The target is a DUF5606 domain-containing protein from Bacteroidota.

Target sequence: MTLNKILSVSGKPGLYRYVAKARNGMIIEPLAGGGKLSIPMNSHVSTLADISIYTNGGEKPLHEVLDAACEHDQAIRALNIKKDTQQVQELFRQIVPDYQEHRVYLNDMQKVMRWYVLLRDAGIDSFAPETPTEGVDQS

Starting minibinder sequence: SNEEKEELIEFLEQLAKVYIEKGYVPPDKEEMFKEIFNFIKKLLENVKSREDLKKVEKELEKLASNPKIYGMIRTFSRLILMTVERVLQ

Every structure and outcome here is a computed prediction, and no affinity has been measured.

What happens when L15W, in the binder's first helix, is paired with L79T, in its fourth?

Result: The pair is predicted to impair binding severely. Originally, Leu15 only grazes the target's Met41, and Leu79 its Leu7 and Met26. The mutant has no reliable pose. Tryptophan may crowd this hydrophobic patch, or threonine may cover it poorly, but the effects cannot be separated. The starting design remains the baseline.

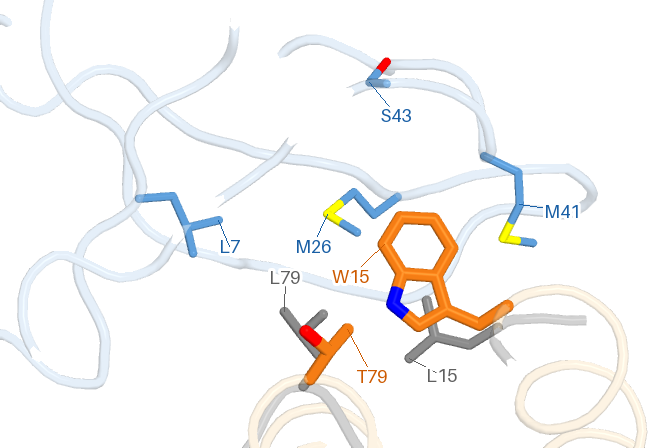
L15W and L79T with the target's Leu7, Met26, Met41 and Ser43, showing old side chains in gray, new ones in orange and target residues in blue. Dashes in these pictures mark polar contacts in a single prediction; the description keeps to bonds found in a majority of the models.

How does F11I, in the first helix, compare?

Result: Predicted binding falls sharply, and the swap is dropped. Phe11 rests against the target's Lys21, Met26 and Met41, whereas the mutant cannot be placed with confidence. Isoleucine is also hydrophobic, but probably lacks the ring's reach and breadth.

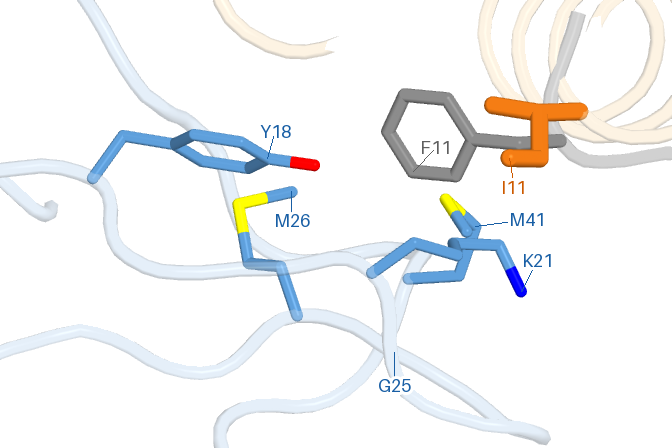
F11I with the target's Tyr18, Lys21, Gly25, Met26 and Met41.

What does L15F do on its own?

Result: It is predicted to impair binding, so leucine stays. Leucine's light touch on the target's Met41 gives way to an uncertain pose. A faint contact need not mean spare room, and a rigid ring may fit badly here.

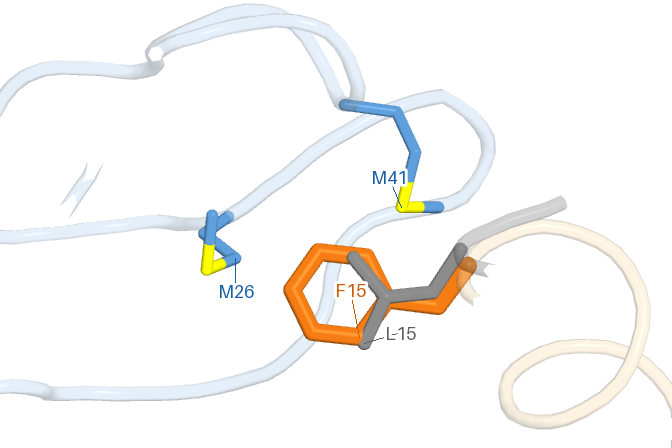
L15F with the target's Met26 and Met41.

What is the effect of M82E, in the fourth helix?

Result: This swap is predicted to impair binding greatly and is discarded. Met82 lies against the target's Lys5 and Tyr18, and no dependable pose emerges with glutamate. Although a lysine is nearby, the position seems to need methionine's flexible, nonpolar chain more than an opposite charge.

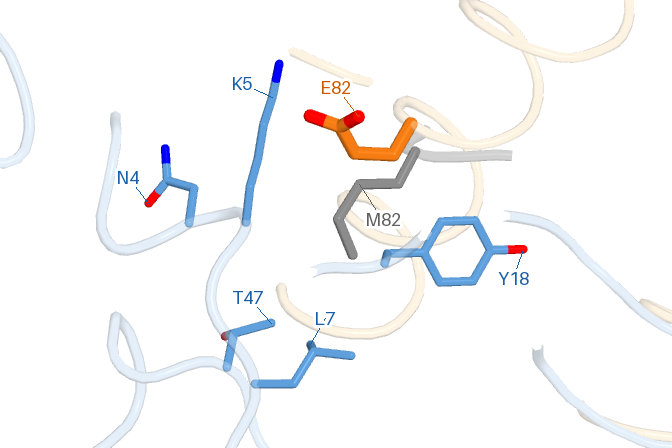
M82E, overlaid on the earlier pose, with the target's Asn4, Lys5, Leu7, Tyr18 and Thr47.

How does the binder respond to L15E?

Result: A large loss of binding is predicted, leaving the baseline as it is. The mutant's placement is unresolved. Replacing leucine with a carboxylate beside the target's Met41 could bury a charge or unsettle the binder's own core.

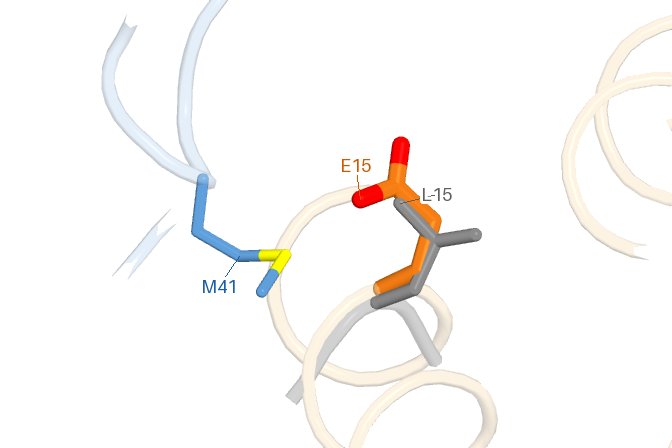
L15E with the target's Met41.

What about Y24L, in the loop after the first helix?

Result: Predicted binding is essentially unchanged, and the swap is not kept. Leucine leans on the target's His44 as tyrosine does, while the binder's Leu15 settles against Met41. An aromatic ring is apparently optional for this contact.

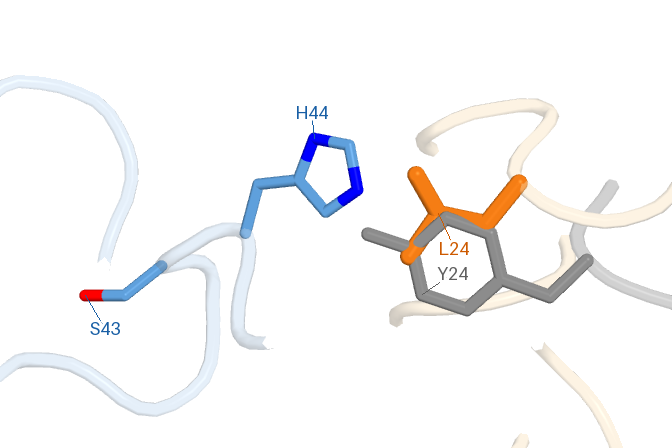
Y24L with the target's Ser43 and His44.

What comes of combining E7K and L15K in the first helix?

Result: Together they are predicted to impair binding heavily, and neither is retained. In the baseline, Glu7 brushes the target's Lys21 and Leu15 its Met41. The mutant yields no trustworthy pose. Lys7 might repel Lys21, and Lys15 brings charge to a nonpolar spot, so either could be responsible.

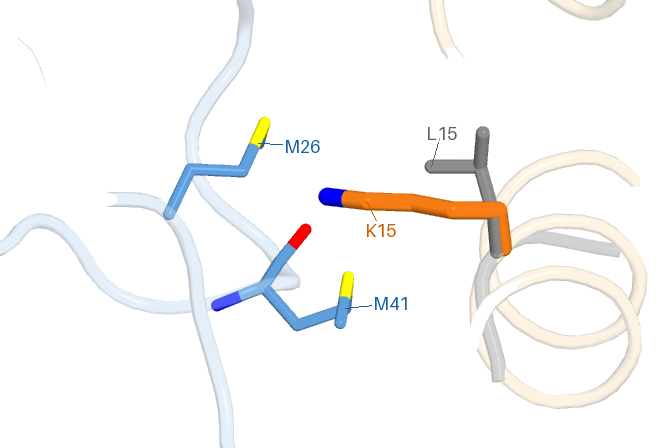
L15K, overlaid on the earlier pose, with the target's Met26 and Met41.

How does T75R, in the fourth helix, fare?

Result: Binding is predicted to suffer badly, so threonine remains. Thr75 hydrogen-bonds to the target's Asp50, but the arginine mutant finds no convincing pose. Arginine could pair with aspartate in principle, yet may be too long for this space.

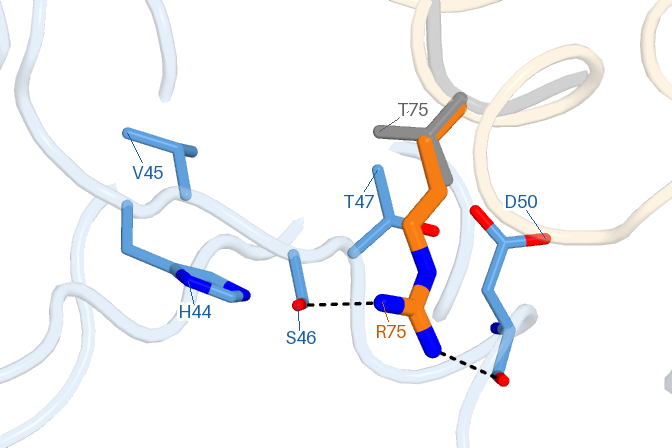
T75R with the target's His44, Val45, Ser46, Thr47 and Asp50.

What follows from Q14F, in the first helix?

Result: The swap is predicted to impair binding strongly and is set aside. Gln14 hydrogen-bonds to the backbone of the target's Arg23 and lies along Met41. The mutant's pose is uncertain, but a phenylalanine side chain cannot make that bond, which suggests that a polar tip matters.

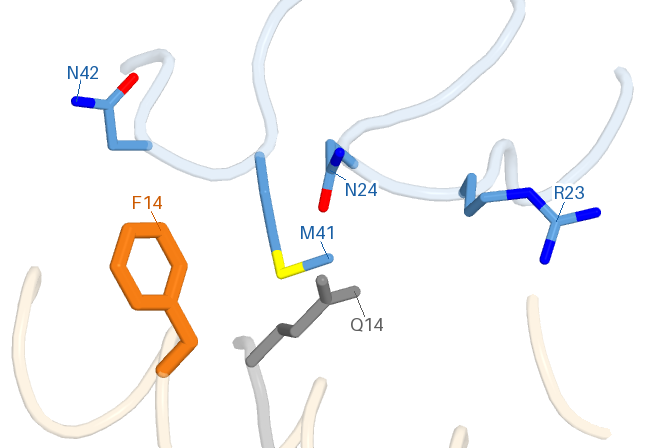
Q14F with the target's Arg23, Asn24, Met41 and Asn42.

What does Y24H do in the binder's loop?

Result: It is predicted to leave binding about the same, and the baseline stands. Histidine preserves the contact with the target's His44. The binder's Met72 also meets His44, and Leu15 meets Met41, so added contacts do not always bring a predicted gain.

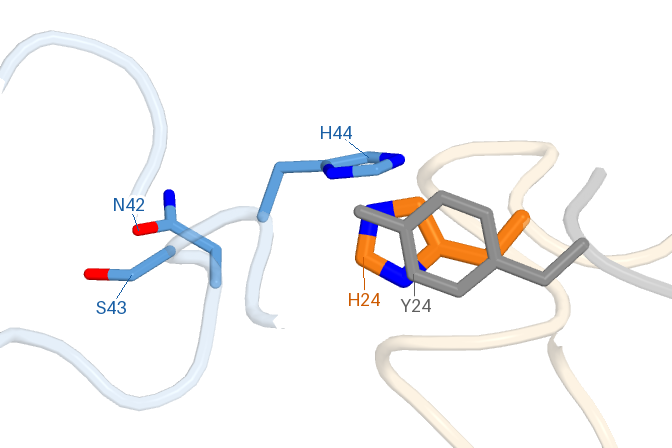
Y24H with the target's Asn42, Ser43 and His44.

What happens when Q14K and Y24W are made together?

Result: The pair is predicted to improve binding and becomes the new baseline. Lys14 keeps glutamine's backbone hydrogen bond to the target's Arg23 and its contact with Met41, and adds a hydrogen bond to Asn24. Trp24 extends beyond His44 to the target's Asn42 and Ser43, while Leu15 closes on Met41. A longer donor and a broader ring both plausibly suit these loops, but neither swap is tested alone.

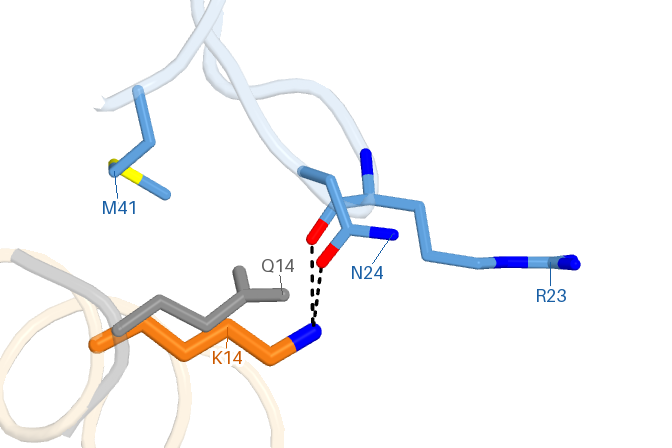
Q14K with the target's Arg23, Asn24 and Met41.

How does M82Y, in the fourth helix, compare with this baseline?

Result: Tyrosine is predicted to impair binding and is not adopted. It retains methionine's contacts with the target's Lys5 and Tyr18, and also touches Asn4 and hydrogen-bonds to its backbone. These contacts do not explain the loss, though a stiff ring may fit less comfortably.

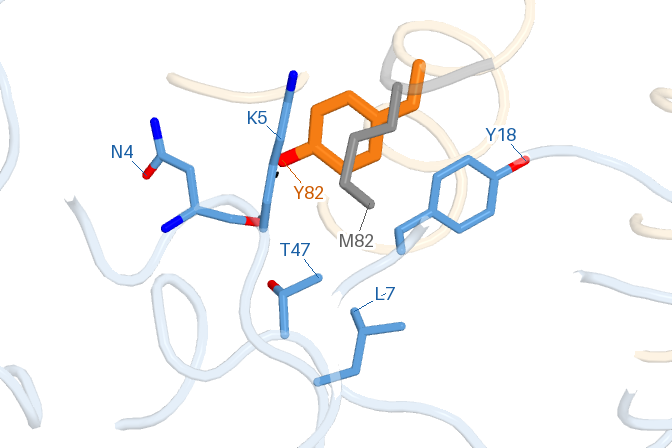
M82Y with the target's Asn4, Lys5, Leu7, Tyr18 and Thr47.

What is the effect of Y70K, in the loop before the fourth helix?

Result: Predicted binding improves, and Lys70 joins the baseline. Neither side chain makes lasting contact with the target. Elsewhere, the binder's Arg74 nestles against the target's Asp50, and Leu79 against Tyr18. The benefit may be indirect, and its cause is unclear.

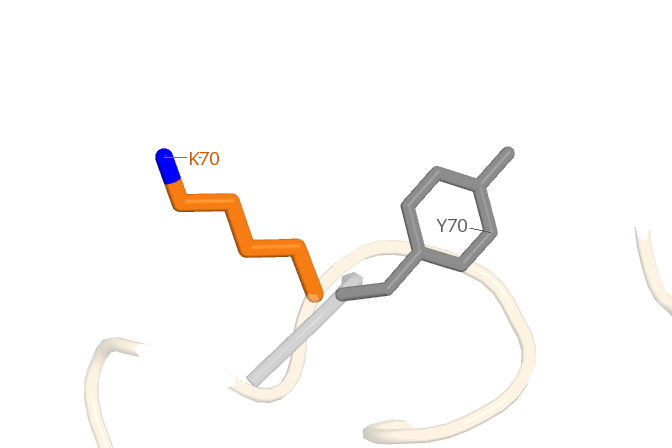
Y70K, with no target residue near enough to draw.

What do L79Q and E85Y do together in the fourth helix?

Result: They are predicted to impair binding drastically, and both are dropped. In the baseline, Leu79 sits against the target's Tyr18 and Met26, and Glu85 forms a salt bridge with Lys5. The mutant lacks a reliable pose. One swap makes a hydrophobic contact polar and the other removes a charge, so the blame cannot be assigned.

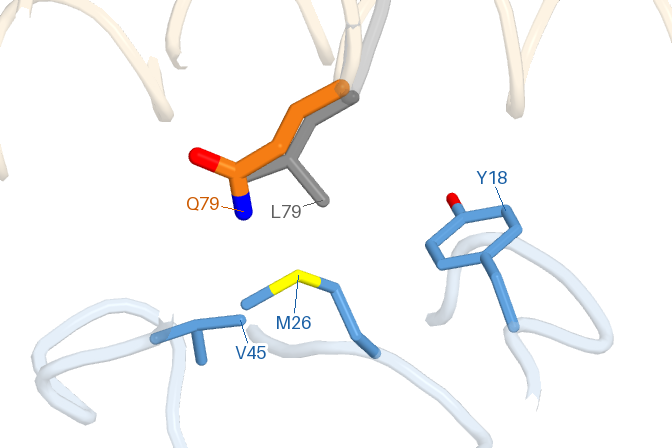
L79Q, overlaid on the earlier pose, with the target's Tyr18, Met26 and Val45.

How does the binder take M82F?

Result: Weaker binding is predicted, so methionine stays. Phenylalanine keeps the contacts with the target's Lys5 and Tyr18 and reaches Thr47. Since it lacks tyrosine's hydroxyl and still loses ground, the ring itself may be the difficulty.

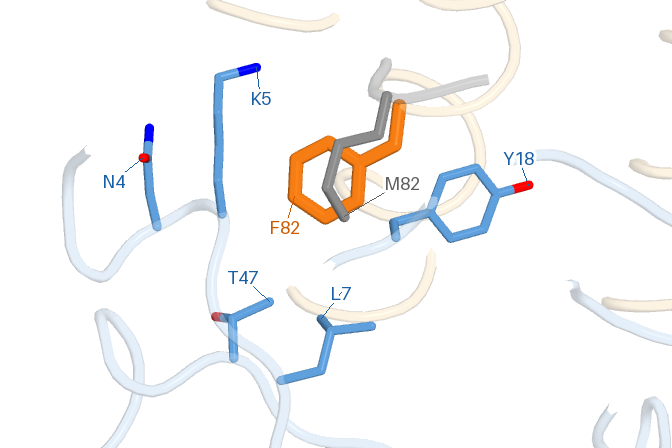
M82F with the target's Asn4, Lys5, Leu7, Tyr18 and Thr47.

What about R78K, in the fourth helix?

Result: This swap is predicted to improve binding and is carried forward. Lysine preserves arginine's hydrogen bond to the target's Asn4 and salt bridge with Asp50, but sheds its packing against Asn4 and Thr47. The binder's Arg86 gains contact with Tyr18, while its Lys22 leaves Asn42 and its Thr75 loses the hydrogen bond to Asp50. The slimmer cation may fit more easily, though contacts alone do not account for the gain.

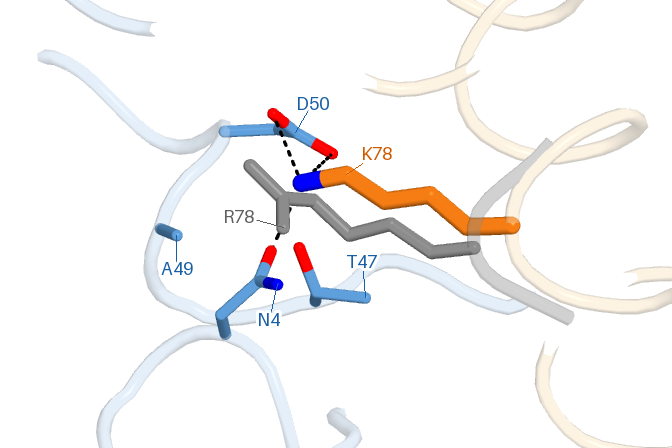
R78K with the target's Asn4, Thr47, Ala49 and Asp50.

How does M82F behave with Lys78 in place?

Result: It is again predicted to impair binding and is left out. Met82 now rests on the target's Tyr18 alone. Phenylalanine adds Lys5 and Thr47, and the binder's Lys22 regains Asn42. Here too, flexibility seems to count for more than extra contact.

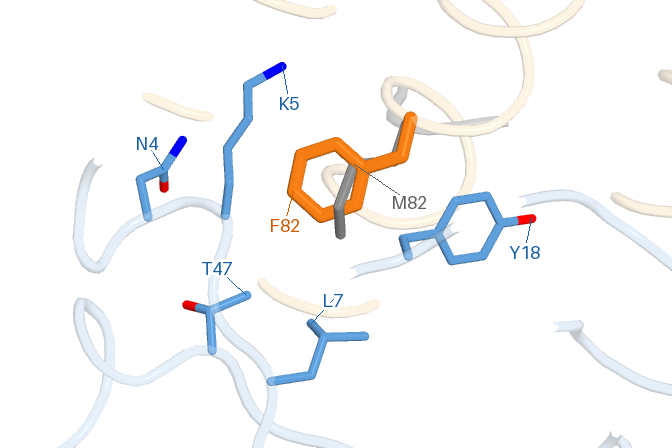
M82F with the target's Asn4, Lys5, Leu7, Tyr18 and Thr47.

What does R74Q do in the fourth helix?

Result: Predicted binding drops steeply, and arginine is kept. Arg74 presses against the target's Asp50 and forms a salt bridge with it, whereas the mutant has no credible pose. Neutral, shorter glutamine probably cannot replace that charge pairing.

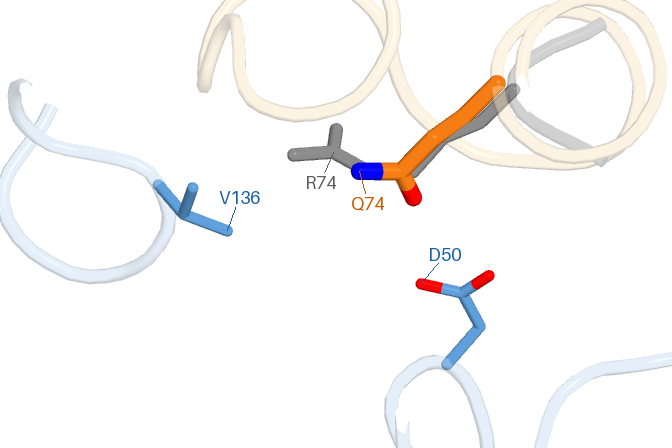
R74Q, overlaid on the earlier pose, with the target's Asp50 and Val136.

The best design carries Q14K, Y24W, Y70K and R78K. It is predicted to bind far better than the starting design, and its interface is modelled with confidence.

Final sequence: SNEEKEELIEFLEKLAKVYIEKGWVPPDKEEMFKEIFNFIKKLLENVKSREDLKKVEKELEKLASNPKIKGMIRTFSKLILMTVERVLQ

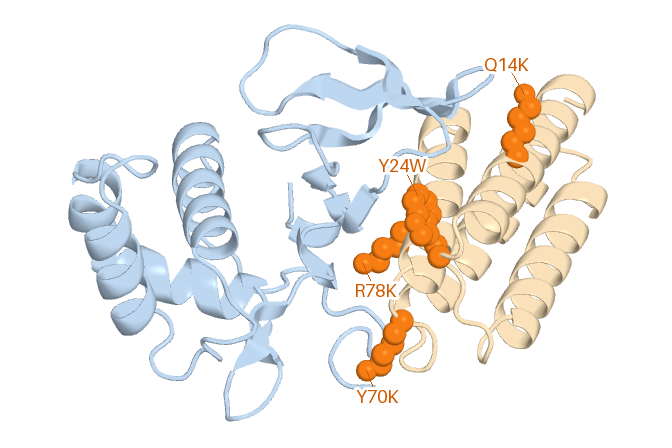
The final complex, with the target in pale blue, the binder in pale orange and the side chains that differ from the start as orange spheres.

For this target, the predictions favor close-fitting nonpolar side chains bordered by polar and charged ones. The binder's Phe11, Leu15, Val18, Leu79 and Met82 cover the surface formed by the target's Tyr18, Lys21, Met26 and Met41. The preferred choices are an aromatic ring at 11, leucine at 15 and flexible methionine at 82. Leucine at 79 is worth keeping, although it is only changed in paired swaps.

At the target's loops, the predictions favor Lys14, which bonds to Arg23 and Asn24, together with Trp24 against Asn42 and His44. The target's Asp50 is best met by positive charges, arginine at binder position 74 and lysine at 78, with small threonine at 75. Lysine is also preferred to tyrosine at 70, without direct contact. In the final model, the binder's Glu7 and Glu85 pair with the target's Lys21 and Lys5, Thr83 hydrogen-bonds to Tyr18, and Arg86 to the backbone of Val19, though none is tested alone.

The predictions argue against rings or charges at binder position 15, rings or glutamate at 82, isoleucine at 11, phenylalanine at 14, arginine at 75 and neutral glutamine at 74.